# Nanobody substitutions against a bacterial acylphosphatase

The target is a bacterial acylphosphatase: MKTMHAIVSGRVQGVGFRFFVENKASSLGLKGWVRNLRSGQVEVLATGKQEDLENLRHALGSGPPLSHVADLEVDWDSPPSQDSFHTRPTA

The starting nanobody, numbered sequentially along its chain: EVQLVESGGGLVQPGGSLRLSCAASRFLSDDVKMYWVRQAPGKGLEWVSEISLGRGSTKYPDSVKGRFTISRDNAKNTLYLQMNSLRPEDTAVYYCAAGDADDEPSPEYLEAYRGQGTLVTVSS

Predicted starting complex, target first:
Amino acid sequence: MKTMHAIVSGRVQGVGFRFFVENKASSLGLKGWVRNLRSGQVEVLATGKQEDLENLRHALGSGPPLSHVADLEVDWDSPPSQDSFHTRPTA
Amino acid sequence: EVQLVESGGGLVQPGGSLRLSCAASRFLSDDVKMYWVRQAPGKGLEWVSEISLGRGSTKYPDSVKGRFTISRDNAKNTLYLQMNSLRPEDTAVYYCAAGDADDEPSPEYLEAYRGQGTLVTVSS
Repeated sequence: MKTMHAIVSGRVQGVGFRFFVENKASSLGLKGWVRNLRSGQVEVLATGKQEDLENLRHALGSGPPLSHVADLEVDWDSPPSQDSFHTRPTA
Repeated sequence: EVQLVESGGGLVQPGGSLRLSCAASRFLSDDVKMYWVRQAPGKGLEWVSEISLGRGSTKYPDSVKGRFTISRDNAKNTLYLQMNSLRPEDTAVYYCAAGDADDEPSPEYLEAYRGQGTLVTVSS
């Protein structure tokens, strides 16, 4: 079990990005959350099997239709989440 | 990934009723809004109802208000559109769509996140 923390930059808010992430992460059985940041970015934290996290990371790089992902910053230093995957309030 | 499948369309006479269903392939969270939209022949997408899954609040444009009712069954991941007092101008392919609750959907947004549709024909 590993934990991925990601910051997605670009045209990523207002385009259904959180719905896309929640949908994908839930289908992969990942724990964690997604949220908008007031900076205009989307933040994702996901805990699960490495293969499933790699699938999510690939999906984040593409994004949903109408989005444009300009940058994806990933780190592995965050504490795990035990919660079912969900959307958090904008921070 | 979630899939949305519409059903319940058909041929009906003016003044008649139909109930459309939209099955979601998995549970959708409270941070989702769902929509019914339609596309008449040769026309663009027209929004005809929405429901917030968290609050349960509903909205309708004047063209269908009082005749159409959106509802859902969370236990079955199913969205419904009850259409009463149908008119020939209601003839269209009807789609359900989903998105983030606080987004402002454009026609392109709704087109991107809709199902395959179900045809409703209102004709005498």

All structures and binding outcomes here are computational predictions, and none has been measured.

## 1. D103N

Q: With the starting design as the reference, what does D103N do in the nanobody's third binding loop, CDR3?

A: The variant scores below the reference. D103 rests against target G14, hydrogen-bonds to the backbone of target G16 and forms a salt bridge with target R18. Asparagine has a similar shape but cannot be placed reliably, which suggests that the charge matters.

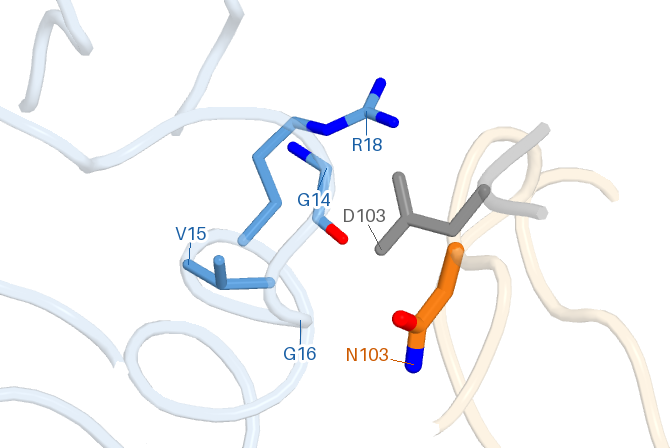
D103N beside target G14, V15, G16 and R18, with the old side chain gray, the new one orange and target residues blue. Only one of the repeated predictions is pictured each time, with dashes for its possible hydrogen bonds; the description keeps to bonds found in a majority of the models.

## 2. D100E

Q: How does D100E, a longer acid in CDR3, fare?

A: Predicted affinity is far lower. D100 fits against target G16, R18 and F19, hydrogen-bonds to the backbone of the last two, and pairs with the arginine's charge. Glutamate has no dependable modelled position. It keeps the charge, so its extra carbon probably spoils the close fit to the backbone.

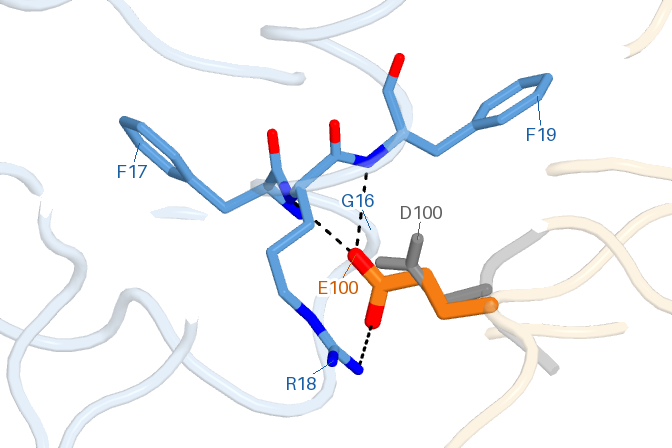
D100E with target G16, F17, R18 and F19.

## 3. A98Y

Q: What happens when A98Y puts an aromatic ring in CDR3?

A: It scores far below the reference. The small methyl group of A98 lies against F19, on a target helix. Tyrosine's placement is uncertain, and a likely reason is that there is too little room for a ring.

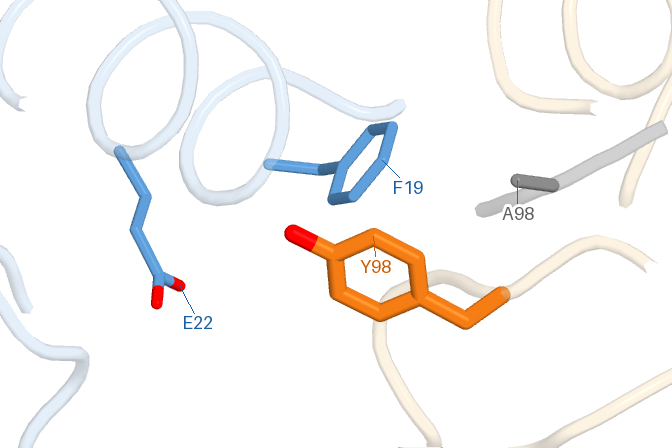
A98Y near target F19 and E22.

## 4. D103I

Q: What does the hydrophobic substitution D103I do in CDR3?

A: Predicted affinity is much lower, and no clear binding arrangement emerges. Isoleucine's side chain can neither pair with target R18 nor hydrogen-bond to target G16. Giving up polarity as well as charge may be why it costs more than asparagine.

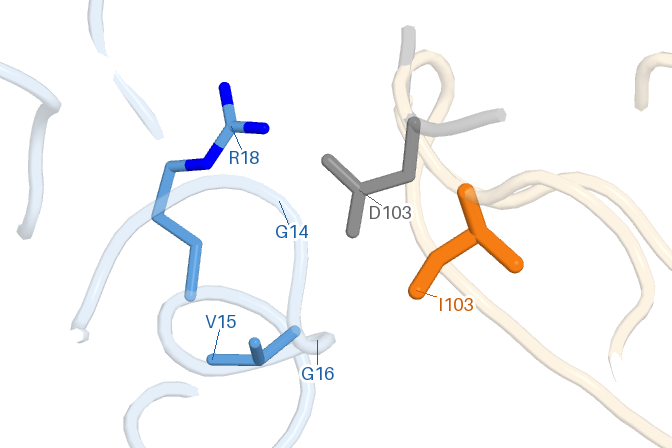
D103I laid onto the reference's pose, with target G14, V15, G16 and R18.

## 5. S106T

Q: How does S106T, which adds a methyl group in CDR3, compare?

A: It scores above the reference and takes its place. Neither serine nor threonine touches the target consistently. Elsewhere, binder Y109 gains contact with target L66, while binder Y113 loses a hydrogen bond to the backbone of target P65. The branched threonine may adjust the loop's shape, though the contacts do not settle the cause.

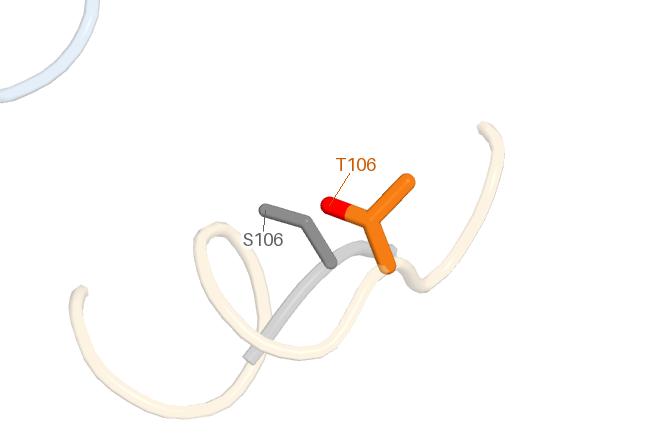
S106T, with no target residue close enough to draw.

## 6. D102G

Q: What follows when D102G removes a CDR3 side chain?

A: Predicted affinity is lower than for the reference, which now carries T106. The salt bridge from D102 to target R18 disappears, and glycine makes no lasting contact. The backbone of binder A101 picks up a hydrogen bond to that arginine, apparently too little to compensate.

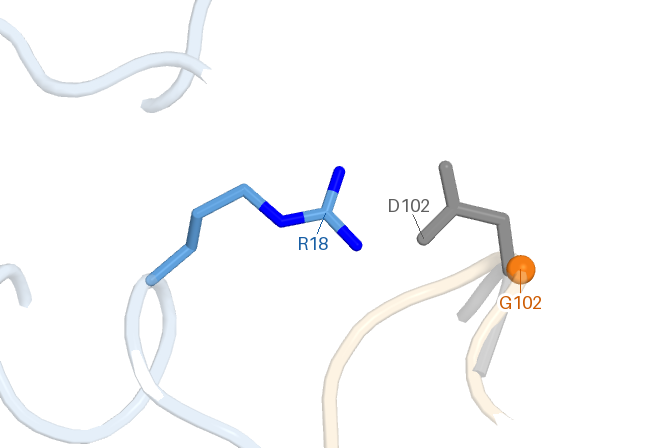
D102G beside target R18.

## 7. Y109E

Q: Where does Y109E, a ring-to-acid substitution in CDR3, land?

A: It scores far below the reference. Y109 lies against target loop residues V15, G16 and L66, whereas glutamate cannot be positioned with confidence. This largely nonpolar patch probably suits a broad ring better than a charge that prefers water.

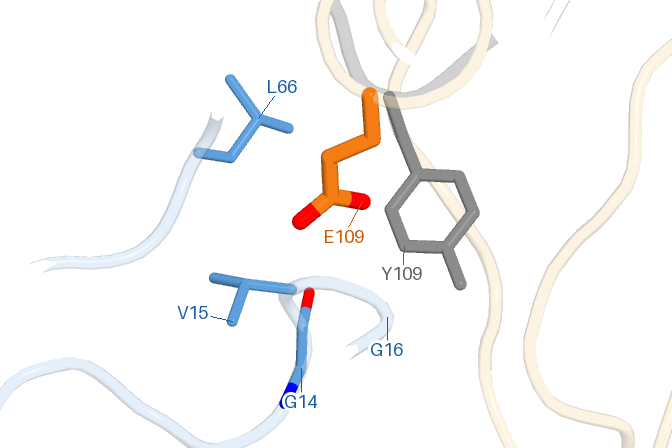
Y109E laid onto the reference's pose, with target G14, V15, G16 and L66.

## 8. D102Y

Q: And D102Y, an acid-to-ring substitution in the same loop?

A: Predicted affinity is far lower. Tyrosine cannot reproduce the salt bridge to target R18, and its own contacts are uncertain. Glycine also removes the charge but costs less, so bulk may be an added burden.

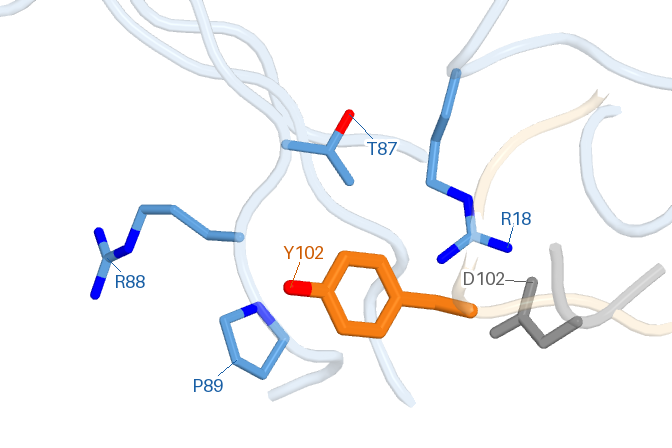
D102Y with target R18, T87, R88 and P89.

## 9. G99Q

Q: What is the effect of adding a side chain to CDR3 with G99Q?

A: The variant scores far below the reference. G99 only grazes target F19, and glutamine just brushes target G14 and G16. The larger changes are nearby: binder D100 loses its packing against target G16 and its hydrogen bond to the R18 backbone, and binder D103 loses its bond to the G16 backbone. Binder D31 does gain a bond to the backbone of target T87. Glycine seems to permit the loop shape that seats D100 and D103.

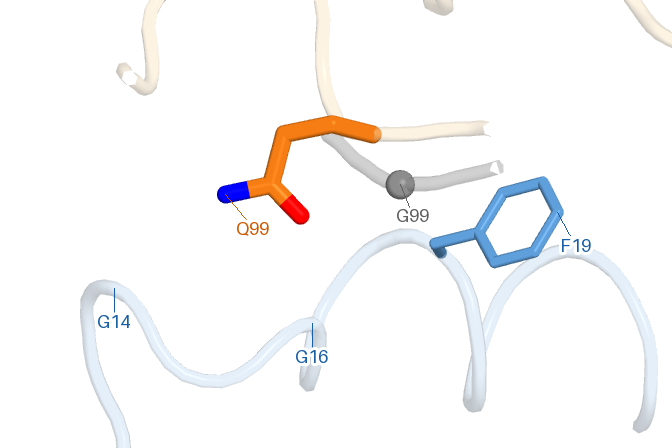
G99Q near target G14, G16 and F19.

## 10. D103N

Q: How does D103N fare with T106 present in CDR3?

A: Predicted affinity is much lower than the reference's. Asparagine again lacks a reliable placement where aspartate engages target G14, G16 and R18. A loss in both backgrounds strengthens the case that this position needs its negative charge.

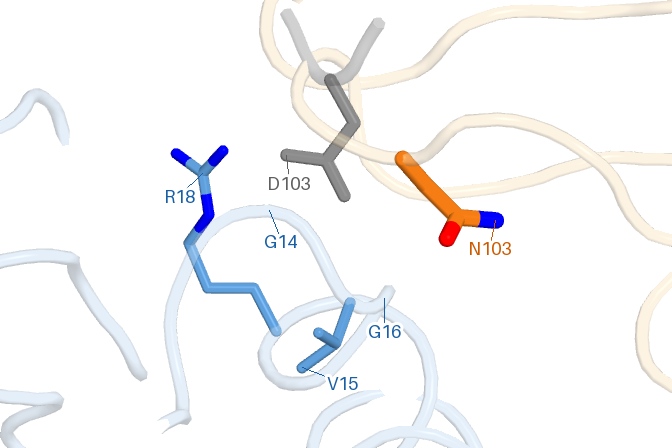
D103N with target G14, V15, G16 and R18.

## 11. D31I

Q: What does D31I do in the first binding loop, CDR1?

A: It scores below the reference. D31 touches target T87 but sits near the like charge of target E22. Isoleucine keeps the contact and removes the repulsion, so the contacts alone do not explain the loss. A greasy side chain may simply be a poor neighbor for that glutamate.

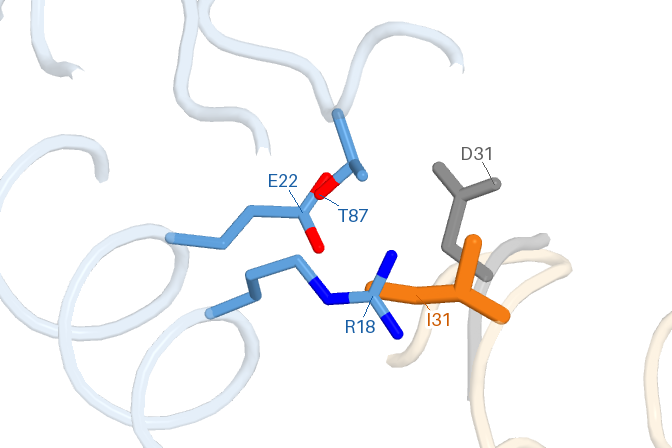
D31I near target R18, E22 and T87.

## 12. D31G

Q: What if D31G leaves this CDR1 position without a side chain?

A: Predicted affinity is far lower, and the modelled arrangement is unreliable. Glycine removes the charge near target E22, but also the side chain available to touch target T87. It may make the loop more flexible too.

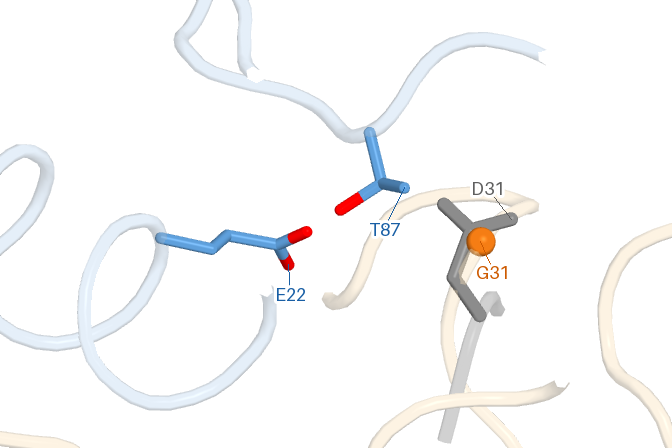
D31G with target E22 and T87.

## 13. D31K

Q: How does reversing the charge with D31K turn out?

A: This variant scores far below the reference. Lysine could in principle pair with target E22, yet it finds no well-defined position. It may be too long for the space by target E22 and T87, or be repelled by nearby target R18.

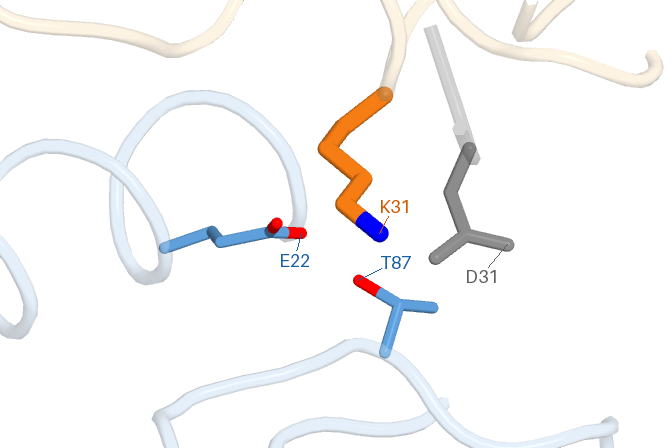
D31K laid onto the reference's pose, with target E22 and T87.

## 14. Y109K

Q: What comes of Y109K, a positive charge in CDR3?

A: Predicted affinity is much lower. The ring that covers target V15, G16 and L66 gives way to a flexible chain with uncertain contacts. Both charges now fare badly here, which points to the loss of tyrosine more than to the sign of the charge.

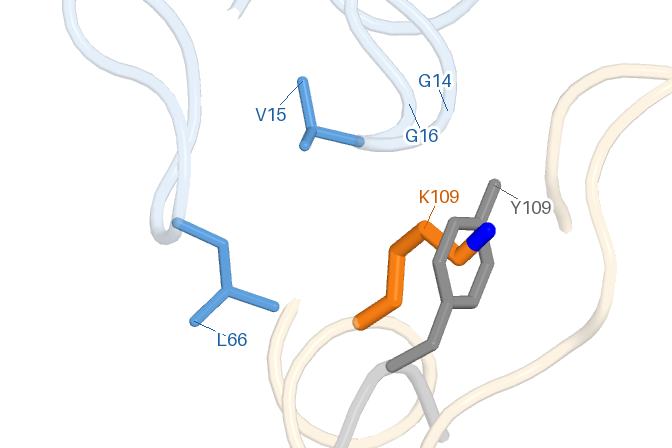
Y109K beside target G14, V15, G16 and L66.

## 15. V32Y

Q: How does enlarging a CDR1 residue with V32Y compare?

A: It scores far below the reference. V32 sits against target F19, and tyrosine cannot be placed there with any certainty. As with A98Y, the space around that phenylalanine appears to favor a compact side chain.

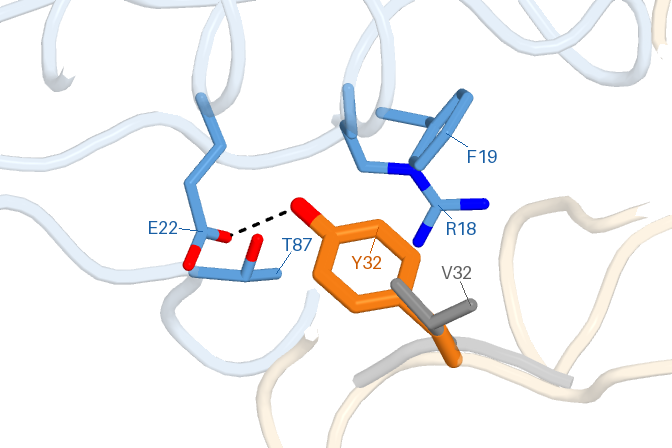
V32Y with target R18, F19, E22 and T87.

## 16. Y109F

Q: What happens when Y109F removes a single hydroxyl from CDR3?

A: Predicted affinity is far lower. Phenylalanine retains the ring that meets target V15, G16 and L66, yet its placement is doubtful. Y109 shows no hydrogen bond to the target, so the contacts leave this unexplained. The hydroxyl might help organize the binder's own loop.

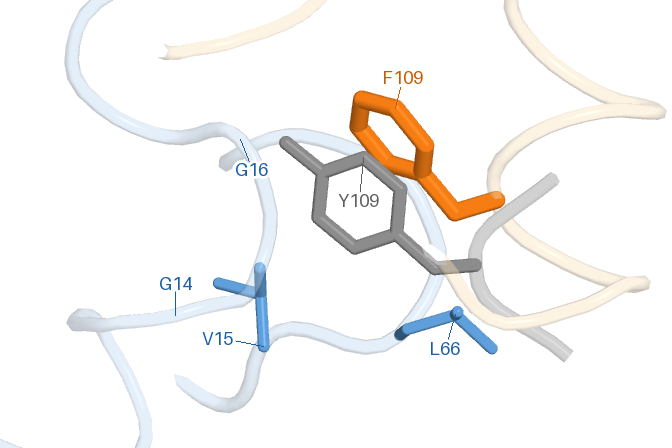
Y109F near target G14, V15, G16 and L66.

## 17. R26Q

Q: What does R26Q, a shorter, neutral side chain in CDR1, do?

A: Predicted affinity is higher, and this variant, carrying Q26 and T106, becomes the reference. Arginine leans on S27 in the target helix, whereas glutamine hydrogen-bonds to the backbone of target N23. That directional bond plausibly holds CDR1 against the helix better.

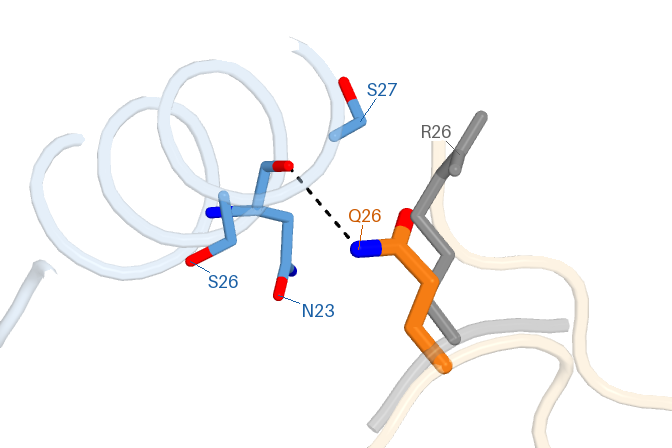
R26Q with target N23, S26 and S27.

## 18. D100I

Q: Where does the hydrophobic CDR3 substitution D100I land?

A: It scores far below the reference. Here D100 hydrogen-bonds to the backbone of target F17, R18 and F19 and forms its salt bridge with R18. Isoleucine's side chain can do neither and has no settled position. Backbone NH groups at the start of a helix often welcome a short acid, which could explain why both glutamate and isoleucine fall short.

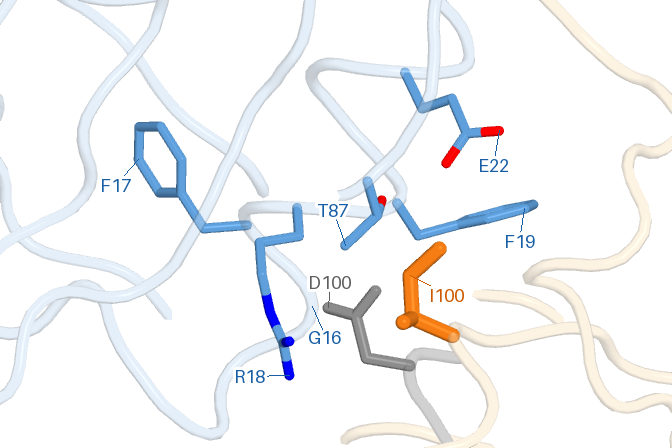
D100I with target G16, F17, R18, F19, E22 and T87.

## 19. D31S

Q: How does D31S, a small polar residue in CDR1, fare?

A: It scores above the reference and is kept. Serine preserves the contact with target T87 and replaces the repulsion from target E22 with a hydrogen bond. Isoleucine, glycine and lysine also remove the acid, so the gain probably comes from offering a hydrogen bond donor of suitable size.

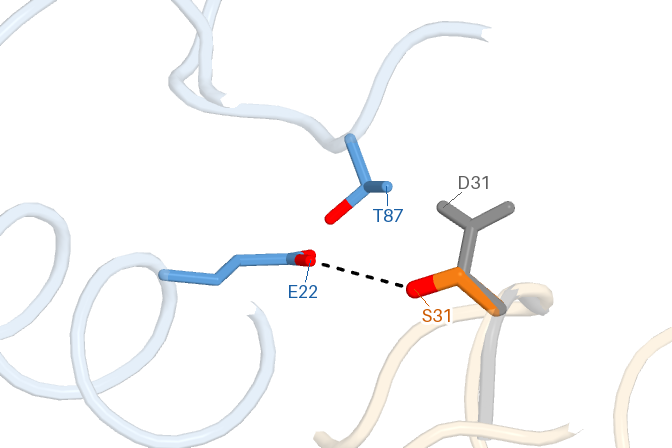
D31S beside target E22 and T87.

## What this target wants from a binder

The best design combines R26Q, D31S and S106T. It scores far above the start, and its interface is predicted with confidence.

Its sequence: EVQLVESGGGLVQPGGSLRLSCAASQFLSDSVKMYWVRQAPGKGLEWVSEISLGRGSTKYPDSVKGRFTISRDNAKNTLYLQMNSLRPEDTAVYYCAAGDADDEPTPEYLEAYRGQGTLVTVSS

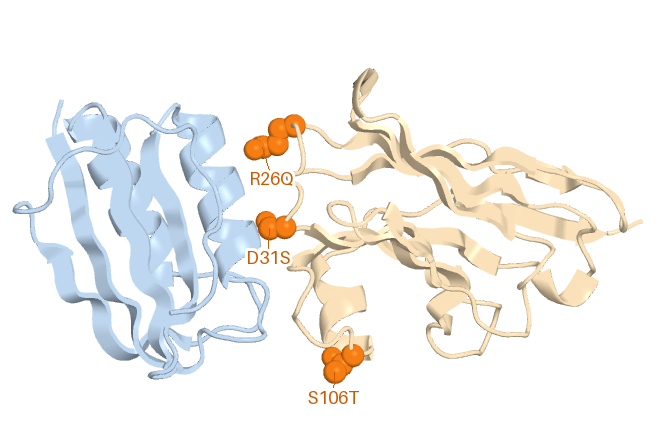
The whole final complex, with the target pale blue, the binder pale orange and the side chains that differ from the start as orange spheres.

The predictions favor a cluster of short acids around target R18. Binder D100, D102 and D103 all pair with it, and D100 and D103 also hydrogen-bond to the nearby target backbone. Glycine at binder position 99 and threonine at 106 are preferred, perhaps for the shape they give CDR3.

The modelled packing centers on two patches. Target F19 is met by binder V2, L28, V32 and A98, with compact side chains favored at 32 and 98. The target loops around V15 and L66 are covered by binder Y109, A112 and Y113, and tyrosine beats every alternative tried at 109. Along the target helix, neutral hydrogen-bonding residues are favored: binder Q26 for target N23, and binder S29 and S31 for target E22. The roles of binder V2, L28, S29, A112 and Y113 rest on contacts alone, since none is varied.

The predictions argue against neutralizing any of the binder's three clustered acids, lengthening D100, adding bulk at 32, 98 or 99, or replacing Y109, even with phenylalanine. At binder position 31, they favor a small hydroxyl-bearing side chain over a charged, greasy or absent one.